Scientist: What is the target?

Colleague: The UPF0102 protein SAMN05421659_11636, from Bacillota. The site is a patch of strands and loops mixing hydrophobic and charged residues. Nothing here is measured: structures and outcomes all come from prediction.

Scientist: The target sequence is MALNKRVIGAIWEQAAINYLKNIGYEILETNYRCRIGEIDIIAKDEEYFVFIEVKYRKTSFMGDPFDAINSKKQNTIRKTASYYLLCHNLGENTPCRFDAVGILGITITLIKDAF

The starting antibody Fv, numbered sequentially along each chain, is VH: QVQLQQPGAELVKPGASVKLSCKASGYTFTDSTMHWVKQRPGRGLEWIGRIVPLLGTTKYNEKFKSKATLTVDKPSSTAYMQLSSLTSEDSAVYYCARDLNGNGREFAYWGQGTTLTVSS VL: QAVVTQESALTTSPGETVTLTCRSSTGAVTRAHYANWVQEKPDHLFTGLIGGKGNRLPGVPARFSGSLIGDKAALTITGAQTEDEAIYFCALLISRLWVFGGGTKLTVL

Modelled complex:
């Protein structure tokens, strides 16, 4: 068995999940996938459904983890989130937002309402 | 002391573009979100949009999406709003306002506004 | 298109308690609307008073408080002072769009 990108991503995704729980988020789903796209973490923060992108970089030499969230990725995540809400019978006015979690080495950074 | 410094006035001709500035000091610029707000006499306040300085990501009021472009320059801690294809309807006072902790849920600190006059 | 409605004008006296309200055309104002209150004094001097969780913002006197009352957001000034004469705007987050009310001119006589 090879340690591939999926296994490495799962390790750092769990670190993000633990961080989010510790600050009071309720984790609803992880690795949500549909035909439109994928969402790393779906959570609840008070009244808000929160759709979360997790980015990992081992060192700053590999670039800022947030540099990888371009407009195409943002739009895909937004459309995937809309599909999630529809499938759960949540209305168009359901409070929601998009957060980003960047992991640089062992440092975790959360940007609320990132996009 | 948190300060948002804006030029007091700008005079421009119809059809031109203008780039309004908002220079932040007294806090870490990338720790918060910057809103832009339009004020016309008798018309109250209109939210134009906001930018997350750390990421450069934006949200716009759809009414202003073809009119306004929000950017930042992180090294100078300055937010910018470019207004294009100016008309008399764009004559107004324009404010920048920041939230507290980057969550976009406060209009906590305000600049003193730039009065934009669009005149032939 | 959502409309946020405030009283156009209110008059109070020093020491009195006054409450300003903020209503949405789309229905009841809830915590998810993140009601804000902002004060405008002469020469375009804007100060944030109440943040989206009903929290008093830094430097704001304790006489100012934000709440939800019935279907509306409310700003209460307990023991109004002459320097509280100003225009007060509320802002609500409705369907991912910030909408400002028309403002309430508060006169303190």
């Amino acid at each position: 068995m090879a340690l591939n990108k999926r296994v490495i991503g799962a390790i750092w995704e769990q670190a993000a999940i633990n961080y989010l729980k510790n600050i009071g988020y309720e984790i609803l789903e992880t690795n949500y996938r549909c035909r439109i796209g994928e969402i790393d973490i779906i959570a609840k923060d008070e009244e808000y459904f929160v759709f979360i992108e997790v980015k990992y970089r081992k060192t700053s030499f590999m670039g800022d983890p947030f540099d990888a969230i371009n407009s195409k990725k943002q739009n895909t995540i937004r459309k995937t989130a809309s599909y999630y809400l529809l499938c759960h019978n949540l209305g168009e006015n359901t409070p929601c937002r998009f957060d980003a979690v960047g992991i640089l080495g062992i440092t975790i950074t959360l940007i609320k309402d990132a996009f | 002391q948190v300060q948002l410094q804006q030029p007091g006035a700008e005079l421009v001709k119809p059809g031109a573009s203008v780039k309004l500035s908002c220079k932040a000091s007294g806090y870490t610029f990338t720790d918060s979100t910057m809103h832009w707000v339009k004020q016309r006499p008798g018309r109250g306040l209109e939210w134009i949009g906001r930018i997350v300085p750390l990421l450069g990501t934006t949200k716009y009021n759809e009414k202003f999406k073809s009119k306004a472009t929000l950017t930042v320059d992180k090294p100078s801690s300055t937010a910018y709003m470019q207004l294009s294809s100016l008309t008399s309807e764009d004559s107004a006072v324009y404010y920048c306002a920041r939230d507290l902790n980057g969550n976009g849920r406060e209009f906590a600190y305000w600049g003193q506004g730039t009065t934009l006059t669009v005149s032939s | 298109q959502a409309v946020v409605t405030q009283e156009s004008a209110l008059t109070t006296s020093p020491g009195e308690t006054v409450t300003l309200t903020c209503r949405s055309s789309t229905g009841a104002v809830t915590r998810a609307h993140y009601a804000n209150w902002v004060q405008e004094k002469p020469d375009h001097l804007f100060t944030g008073l109440i943040g989206g969780k009903g929290n008093r913002l830094p430097g704001v006197p304790a006489r100012f408080s934000g709440s939800l009352i019935g279907d509306k957001a409310a700003l209460t000034i307990t023991g109004a002072q002459t320097e509280d004469e100003a225009i007060y705007f509320c802002a609500l987050l409705i369907s991912r769009l910030w909408v400002f009310g028309g403002g309430t001119k508060l006169t303190v006589l």

How do they meet?

Colleague: Heavy-chain CDR-H2 lies against target Phe66, Ile111 and Asp113 through Phe115, while light-chain loops reach target Glu46, Glu47 and Tyr48.

Scientist: Is heavy-chain p.Thr28Asn/p.Asp31Met predicted to be a stronger binder than this working design?

Colleague: No, predicted weaker. Neither CDR-H1 residue has a steady contact beforehand, and the mutant's placement is uncertain, so contacts offer no explanation.

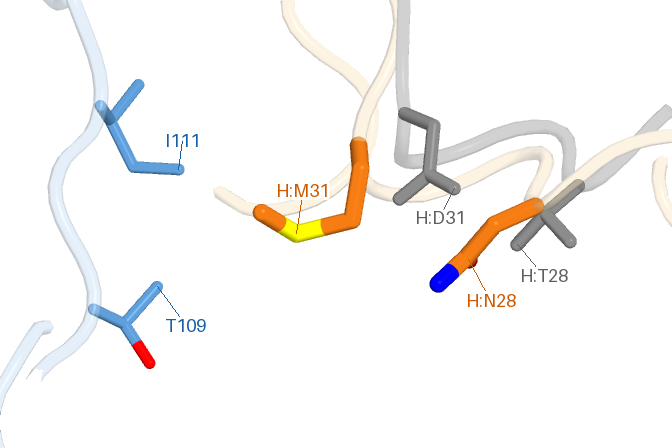
Heavy-chain p.Thr28Asn/p.Asp31Met near target Thr109 and Ile111, with old side chains gray, new ones orange and target residues blue. Only one of the repeated predictions is pictured each time, with dashes for its possible hydrogen bonds; some don't hold up in repeat predictions, and the text doesn't count them.

Scientist: Evaluate heavy-chain p.Arg50Trp/p.Leu55Arg: better, worse or equivalent?

Colleague: Much worse in the model, with no reliable pose. Tryptophan cannot replace Arg50's salt bridge to target Asp113, and arginine brings charge where Leu55 meets target Phe66, Ile111 and Ala114. Either could hurt.

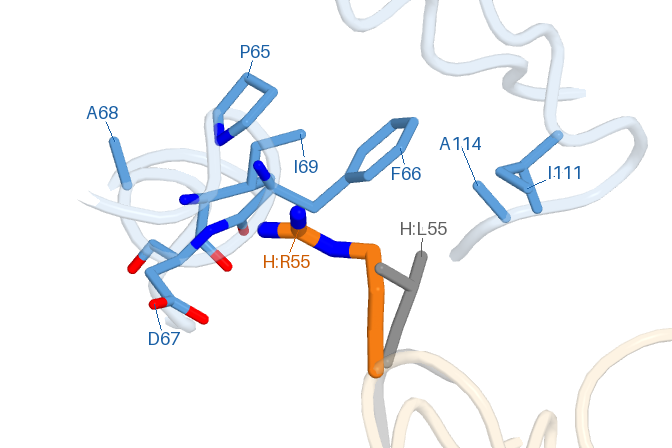
Heavy-chain p.Leu55Arg overlaid on the earlier pose, near target Phe66, Ile111 and Ala114.

Scientist: Is heavy-chain p.Thr57Ser/p.Gly102Arg an improvement?

Colleague: No, predicted on par, so the working design stays. Serine keeps the hydrogen bond to target Ala114's backbone but loses threonine's contact with target Phe115. Arg102, in CDR-H3, rests against target Ile111, perhaps compensating.

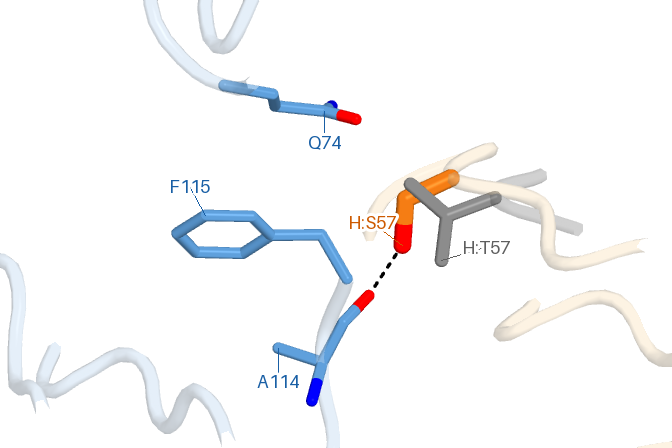
Heavy-chain p.Thr57Ser beside target Ala114 and Phe115.

Scientist: Would heavy-chain p.Arg50Trp/p.Thr57Tyr with light-chain p.Tyr34Leu be predicted to bind weaker or stronger?

Colleague: Much weaker, the model suggests, and no dependable pose emerges. Arg50's salt bridge goes again, bulky tyrosine may disrupt Thr57's hydrogen bond, and leucine removes the ring lying against target Tyr48.

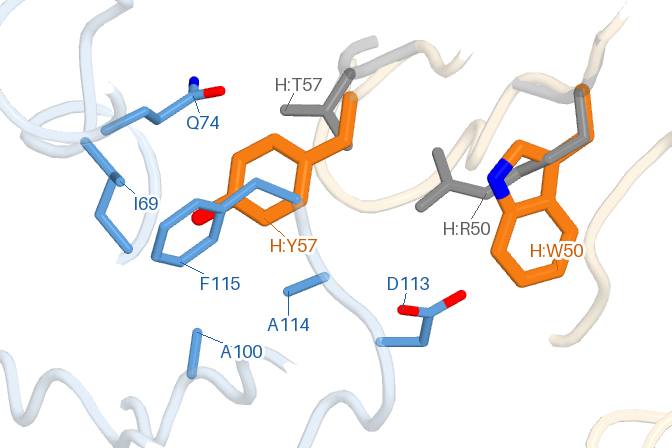
Heavy-chain p.Arg50Trp/p.Thr57Tyr overlaid on the earlier pose, near target Asp113, Ala114 and Phe115.

Scientist: Would ordering heavy-chain p.Leu54Asp/p.Arg105Ser with light-chain p.Leu93Asp give me a better predicted binder?

Colleague: No, a far worse one is expected, without a clear pose. Serine removes a positive charge near target Arg97 and Lys112. However, the aspartates replace leucines by target Ile111 and Tyr48, where burying charge could be costly.

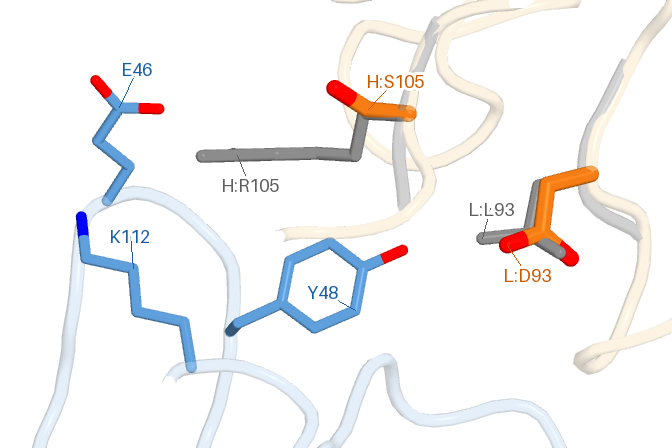
Light-chain p.Leu93Asp and heavy-chain p.Arg105Ser overlaid on the earlier pose, near target Glu46, Tyr48 and Lys112.

Scientist: Is heavy-chain p.Gly102Val with light-chain p.Gly54Leu/p.Leu93Asp expected to be stronger?

Colleague: No, predicted far weaker, its position unresolved. Gly102 only grazes target Lys112 and Gly54 has no steady partner. Lost loop flexibility or the charge near target Tyr48 might be responsible.

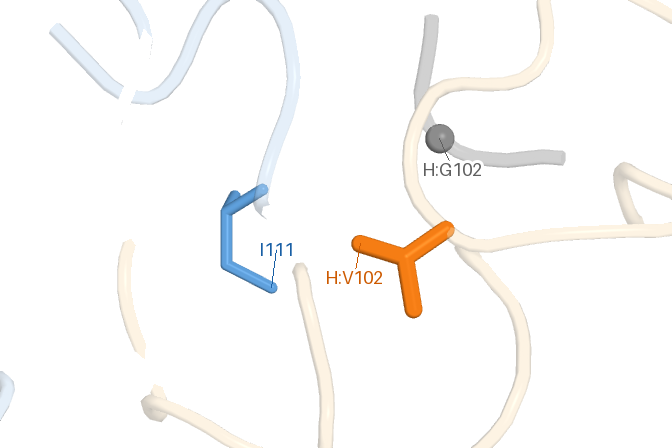
Heavy-chain p.Gly102Val near target Ile111.

Scientist: How does heavy-chain p.Arg105Ser with light-chain p.Arg31Phe rate?

Colleague: Better, by prediction, and it becomes the working design. Serine makes no steady contact but plausibly relieves repulsion from target Arg97 and Lys112. Phe31 trades a salt bridge with target Glu47 for packing against target Glu46. The pose shifts too, bringing heavy-chain Asp31 onto target Thr109 and heavy-chain Val52 onto target Ile111 and Ala114. Neither swap can take sole credit.

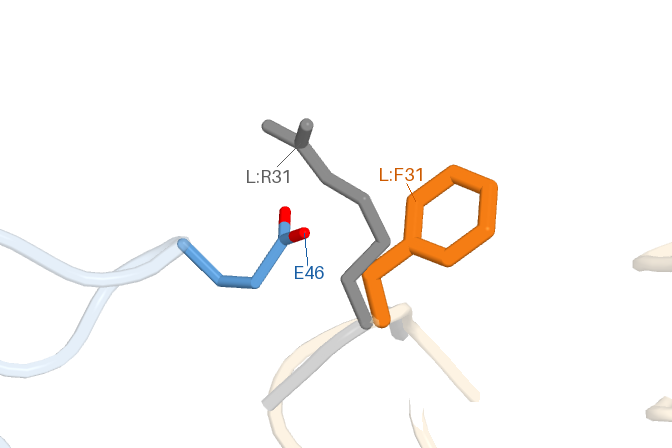
Light-chain p.Arg31Phe beside target Glu46, with the old binder overlaid on the new pose.

Scientist: Does heavy-chain p.Leu55Ile/p.Thr57Ser/p.Glu106Tyr improve on that?

Colleague: No, the model shows a big step backward and no settled pose. Leu55 now nestles against target Ile69 and Ala114, where isoleucine's branching may fit poorly. Tyrosine removes a negative charge near target Lys112. Ser57 was tolerated earlier, though in a different mutant.

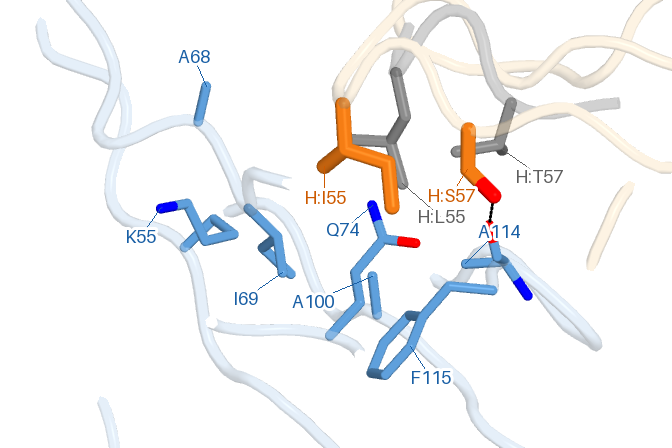
Heavy-chain p.Leu55Ile/p.Thr57Ser near target Ile69, Ala114 and Phe115.

Scientist: Would heavy-chain p.Leu55Ala/p.Asn101Asp be expected to bind weaker or stronger?

Colleague: Far weaker, the prediction suggests, with no trustworthy placement. Alanine probably falls short of target Ile69 and Ala114, while aspartate adds charge where Asn101 touches hydrophobic target Leu110.

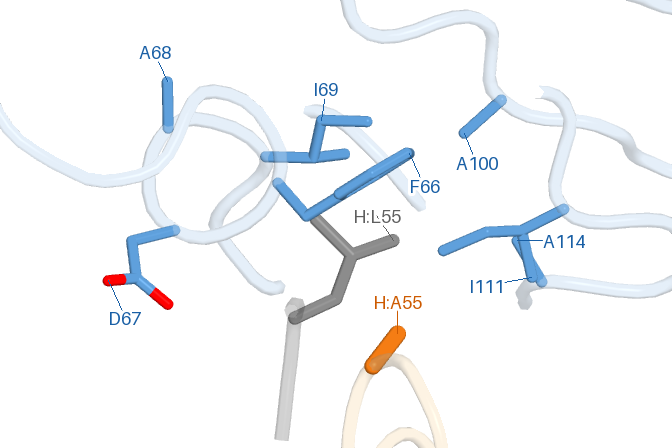
Heavy-chain p.Leu55Ala near target Ile69, Ile111 and Ala114.

Scientist: Would ordering heavy-chain p.Leu55Phe/p.Thr57Val with light-chain p.Ala32Ile get me something better?

Colleague: No, predicted much worse, and the pose is unclear. Phenylalanine may overfill Leu55's niche, valine lacks threonine's hydrogen-bonding hydroxyl, and isoleucine could crowd Ala32's close fit against target Glu47 and Tyr48.

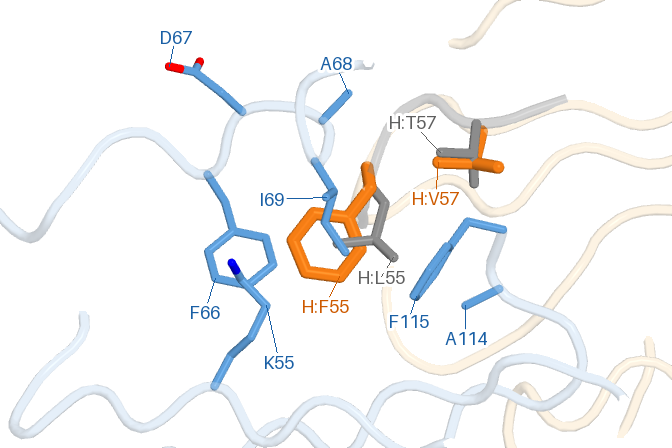
Heavy-chain p.Leu55Phe/p.Thr57Val overlaid on the earlier pose, near target Ile69, Ala114 and Phe115.

Scientist: Is heavy-chain p.Thr28Asn/p.Asp31Met with light-chain p.Leu57Val modelled as stronger?

Colleague: Yes, predicted stronger, making it the working design. Met31 keeps aspartate's contact with target Thr109 and extends to target Gly102, while the other two positions still lack steady contacts. The same heavy-chain pair fared worse before, so the shifted pose may give methionine a surface to cover, though Val57 or the earlier swaps could also matter.

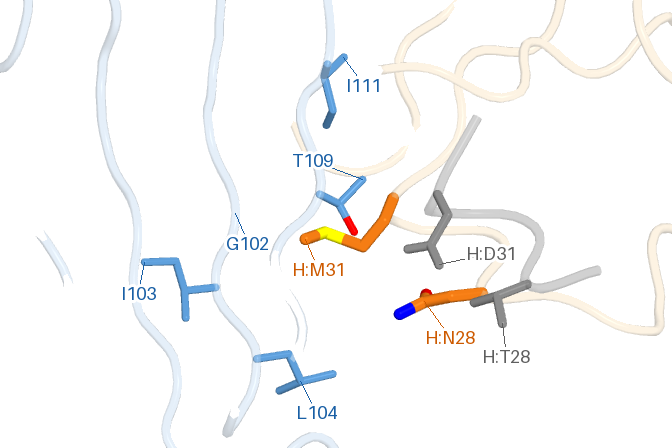
Heavy-chain p.Thr28Asn/p.Asp31Met near target Gly102, Leu104 and Thr109.

Scientist: Evaluate heavy-chain p.Val52Ile/p.Gly102Val with light-chain p.Phe31Arg.

Colleague: A much worse binder in the model, which cannot place it reliably. Isoleucine may crowd Val52's spot against target Ile111 and Ala114. Heavy-chain Gly102's backbone now hydrogen-bonds to target Leu110 and Lys112, which valine could disturb. Arginine also removes the ring against target Glu46.

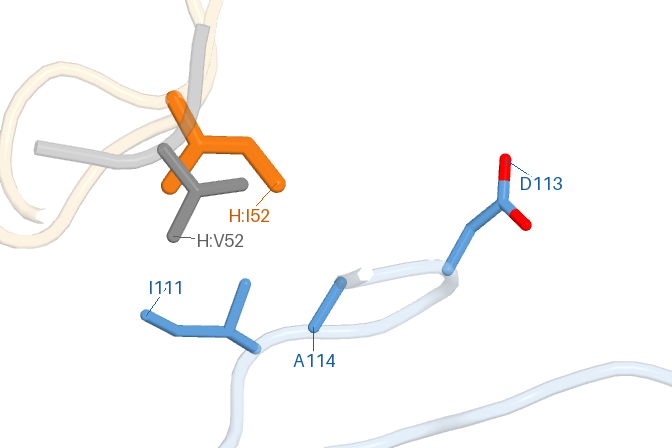
Heavy-chain p.Val52Ile near target Ile111 and Ala114.

Scientist: Is light-chain p.Ala32Val/p.Arg96Trp an improvement?

Colleague: No, computed as on par, so it isn't kept. Val32 adds a backbone hydrogen bond to target Tyr48 and touches target Pro95. Trp96 covers target Tyr48, Arg97 and Asp113, where arginine made little contact. Light-chain Lys53 loses its salt bridge to target Glu46, possibly cancelling those gains.

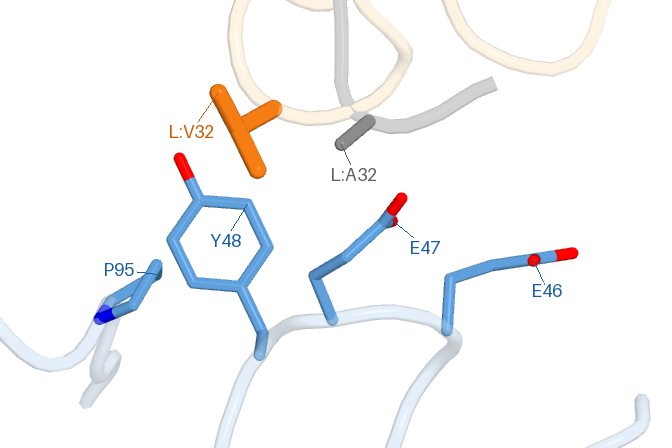
Light-chain p.Ala32Val near target Tyr48 and Pro95.

Scientist: Would heavy-chain p.Gly102Lys/p.Glu106Leu with light-chain p.Tyr34Val be predicted to bind weaker or stronger?

Colleague: Much weaker, as computed, with no firm pose. Valine cannot make Tyr34's hydrogen bonds to target Asp45 and Arg97. Adding lysine and removing glutamate near target Lys112 may also create repulsion.

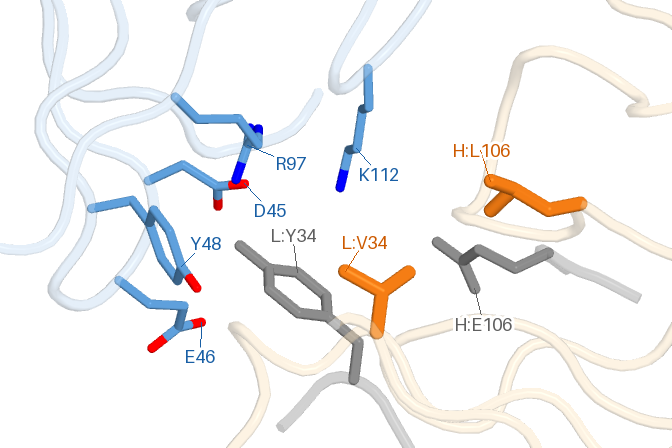
Light-chain p.Tyr34Val and heavy-chain p.Glu106Leu near target Asp45, Arg97 and Lys112.

Scientist: Would ordering heavy-chain p.Asn103His with light-chain p.Leu93Phe be expected to give me a better binder?

Colleague: Yes, a better one is predicted, and both swaps stay. In CDR-L3, Phe93 lies against target Tyr48 and Asp113, whereas leucine only brushed Tyr48. His103 gives up asparagine's contact with target Ile23, and heavy-chain Arg50 loses its salt bridge to target Asp113. The ring's extra coverage plausibly outweighs this, but its effect isn't isolated.

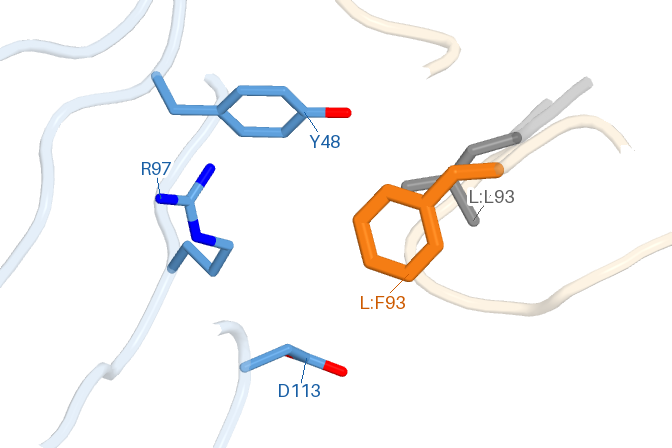
Light-chain p.Leu93Phe near target Tyr48, Arg97 and Asp113.

Scientist: Which design is best overall?

Colleague: That one, predicted far better than the start, with moderate confidence in its interface. Its sequence is VH: QVQLQQPGAELVKPGASVKLSCKASGYNFTMSTMHWVKQRPGRGLEWIGRIVPLLGTTKYNEKFKSKATLTVDKPSSTAYMQLSSLTSEDSAVYYCARDLNGHGSEFAYWGQGTTLTVSS VL: QAVVTQESALTTSPGETVTLTCRSSTGAVTFAHYANWVQEKPDHLFTGLIGGKGNRVPGVPARFSGSLIGDKAALTITGAQTEDEAIYFCALFISRLWVFGGGTKLTVL

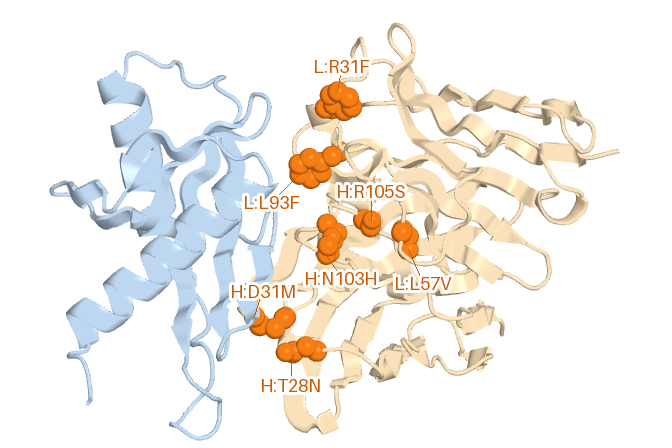
The final complex, target pale blue and binder pale orange, with changed side chains as orange spheres.

Scientist: What does this target want?

Colleague: The predictions favor hydrophobic heavy-chain Met31, Val52, Leu54 and Leu55 over target Phe66, Ile69, Thr109 and Ile111. Heavy-chain Arg50, Thr57 and Gly102 hydrogen-bond to the target's backbone. Aromatic light-chain Phe31, Tyr34 and Phe93 cover target Glu46 and Tyr48. Complementary charges complete the interface: heavy-chain Lys59 and light-chain Arg96 with target Asp113, light-chain Lys53 with target Asp45 and Glu46, and heavy-chain Glu106 with target Lys112.

They argue against positive charge at heavy-chain 105, aspartate on hydrophobic surfaces, valine at heavy-chain 102, and replacing heavy-chain Arg50, heavy-chain Leu55 or light-chain Tyr34. Every swap came in combination, so each preference remains an inference.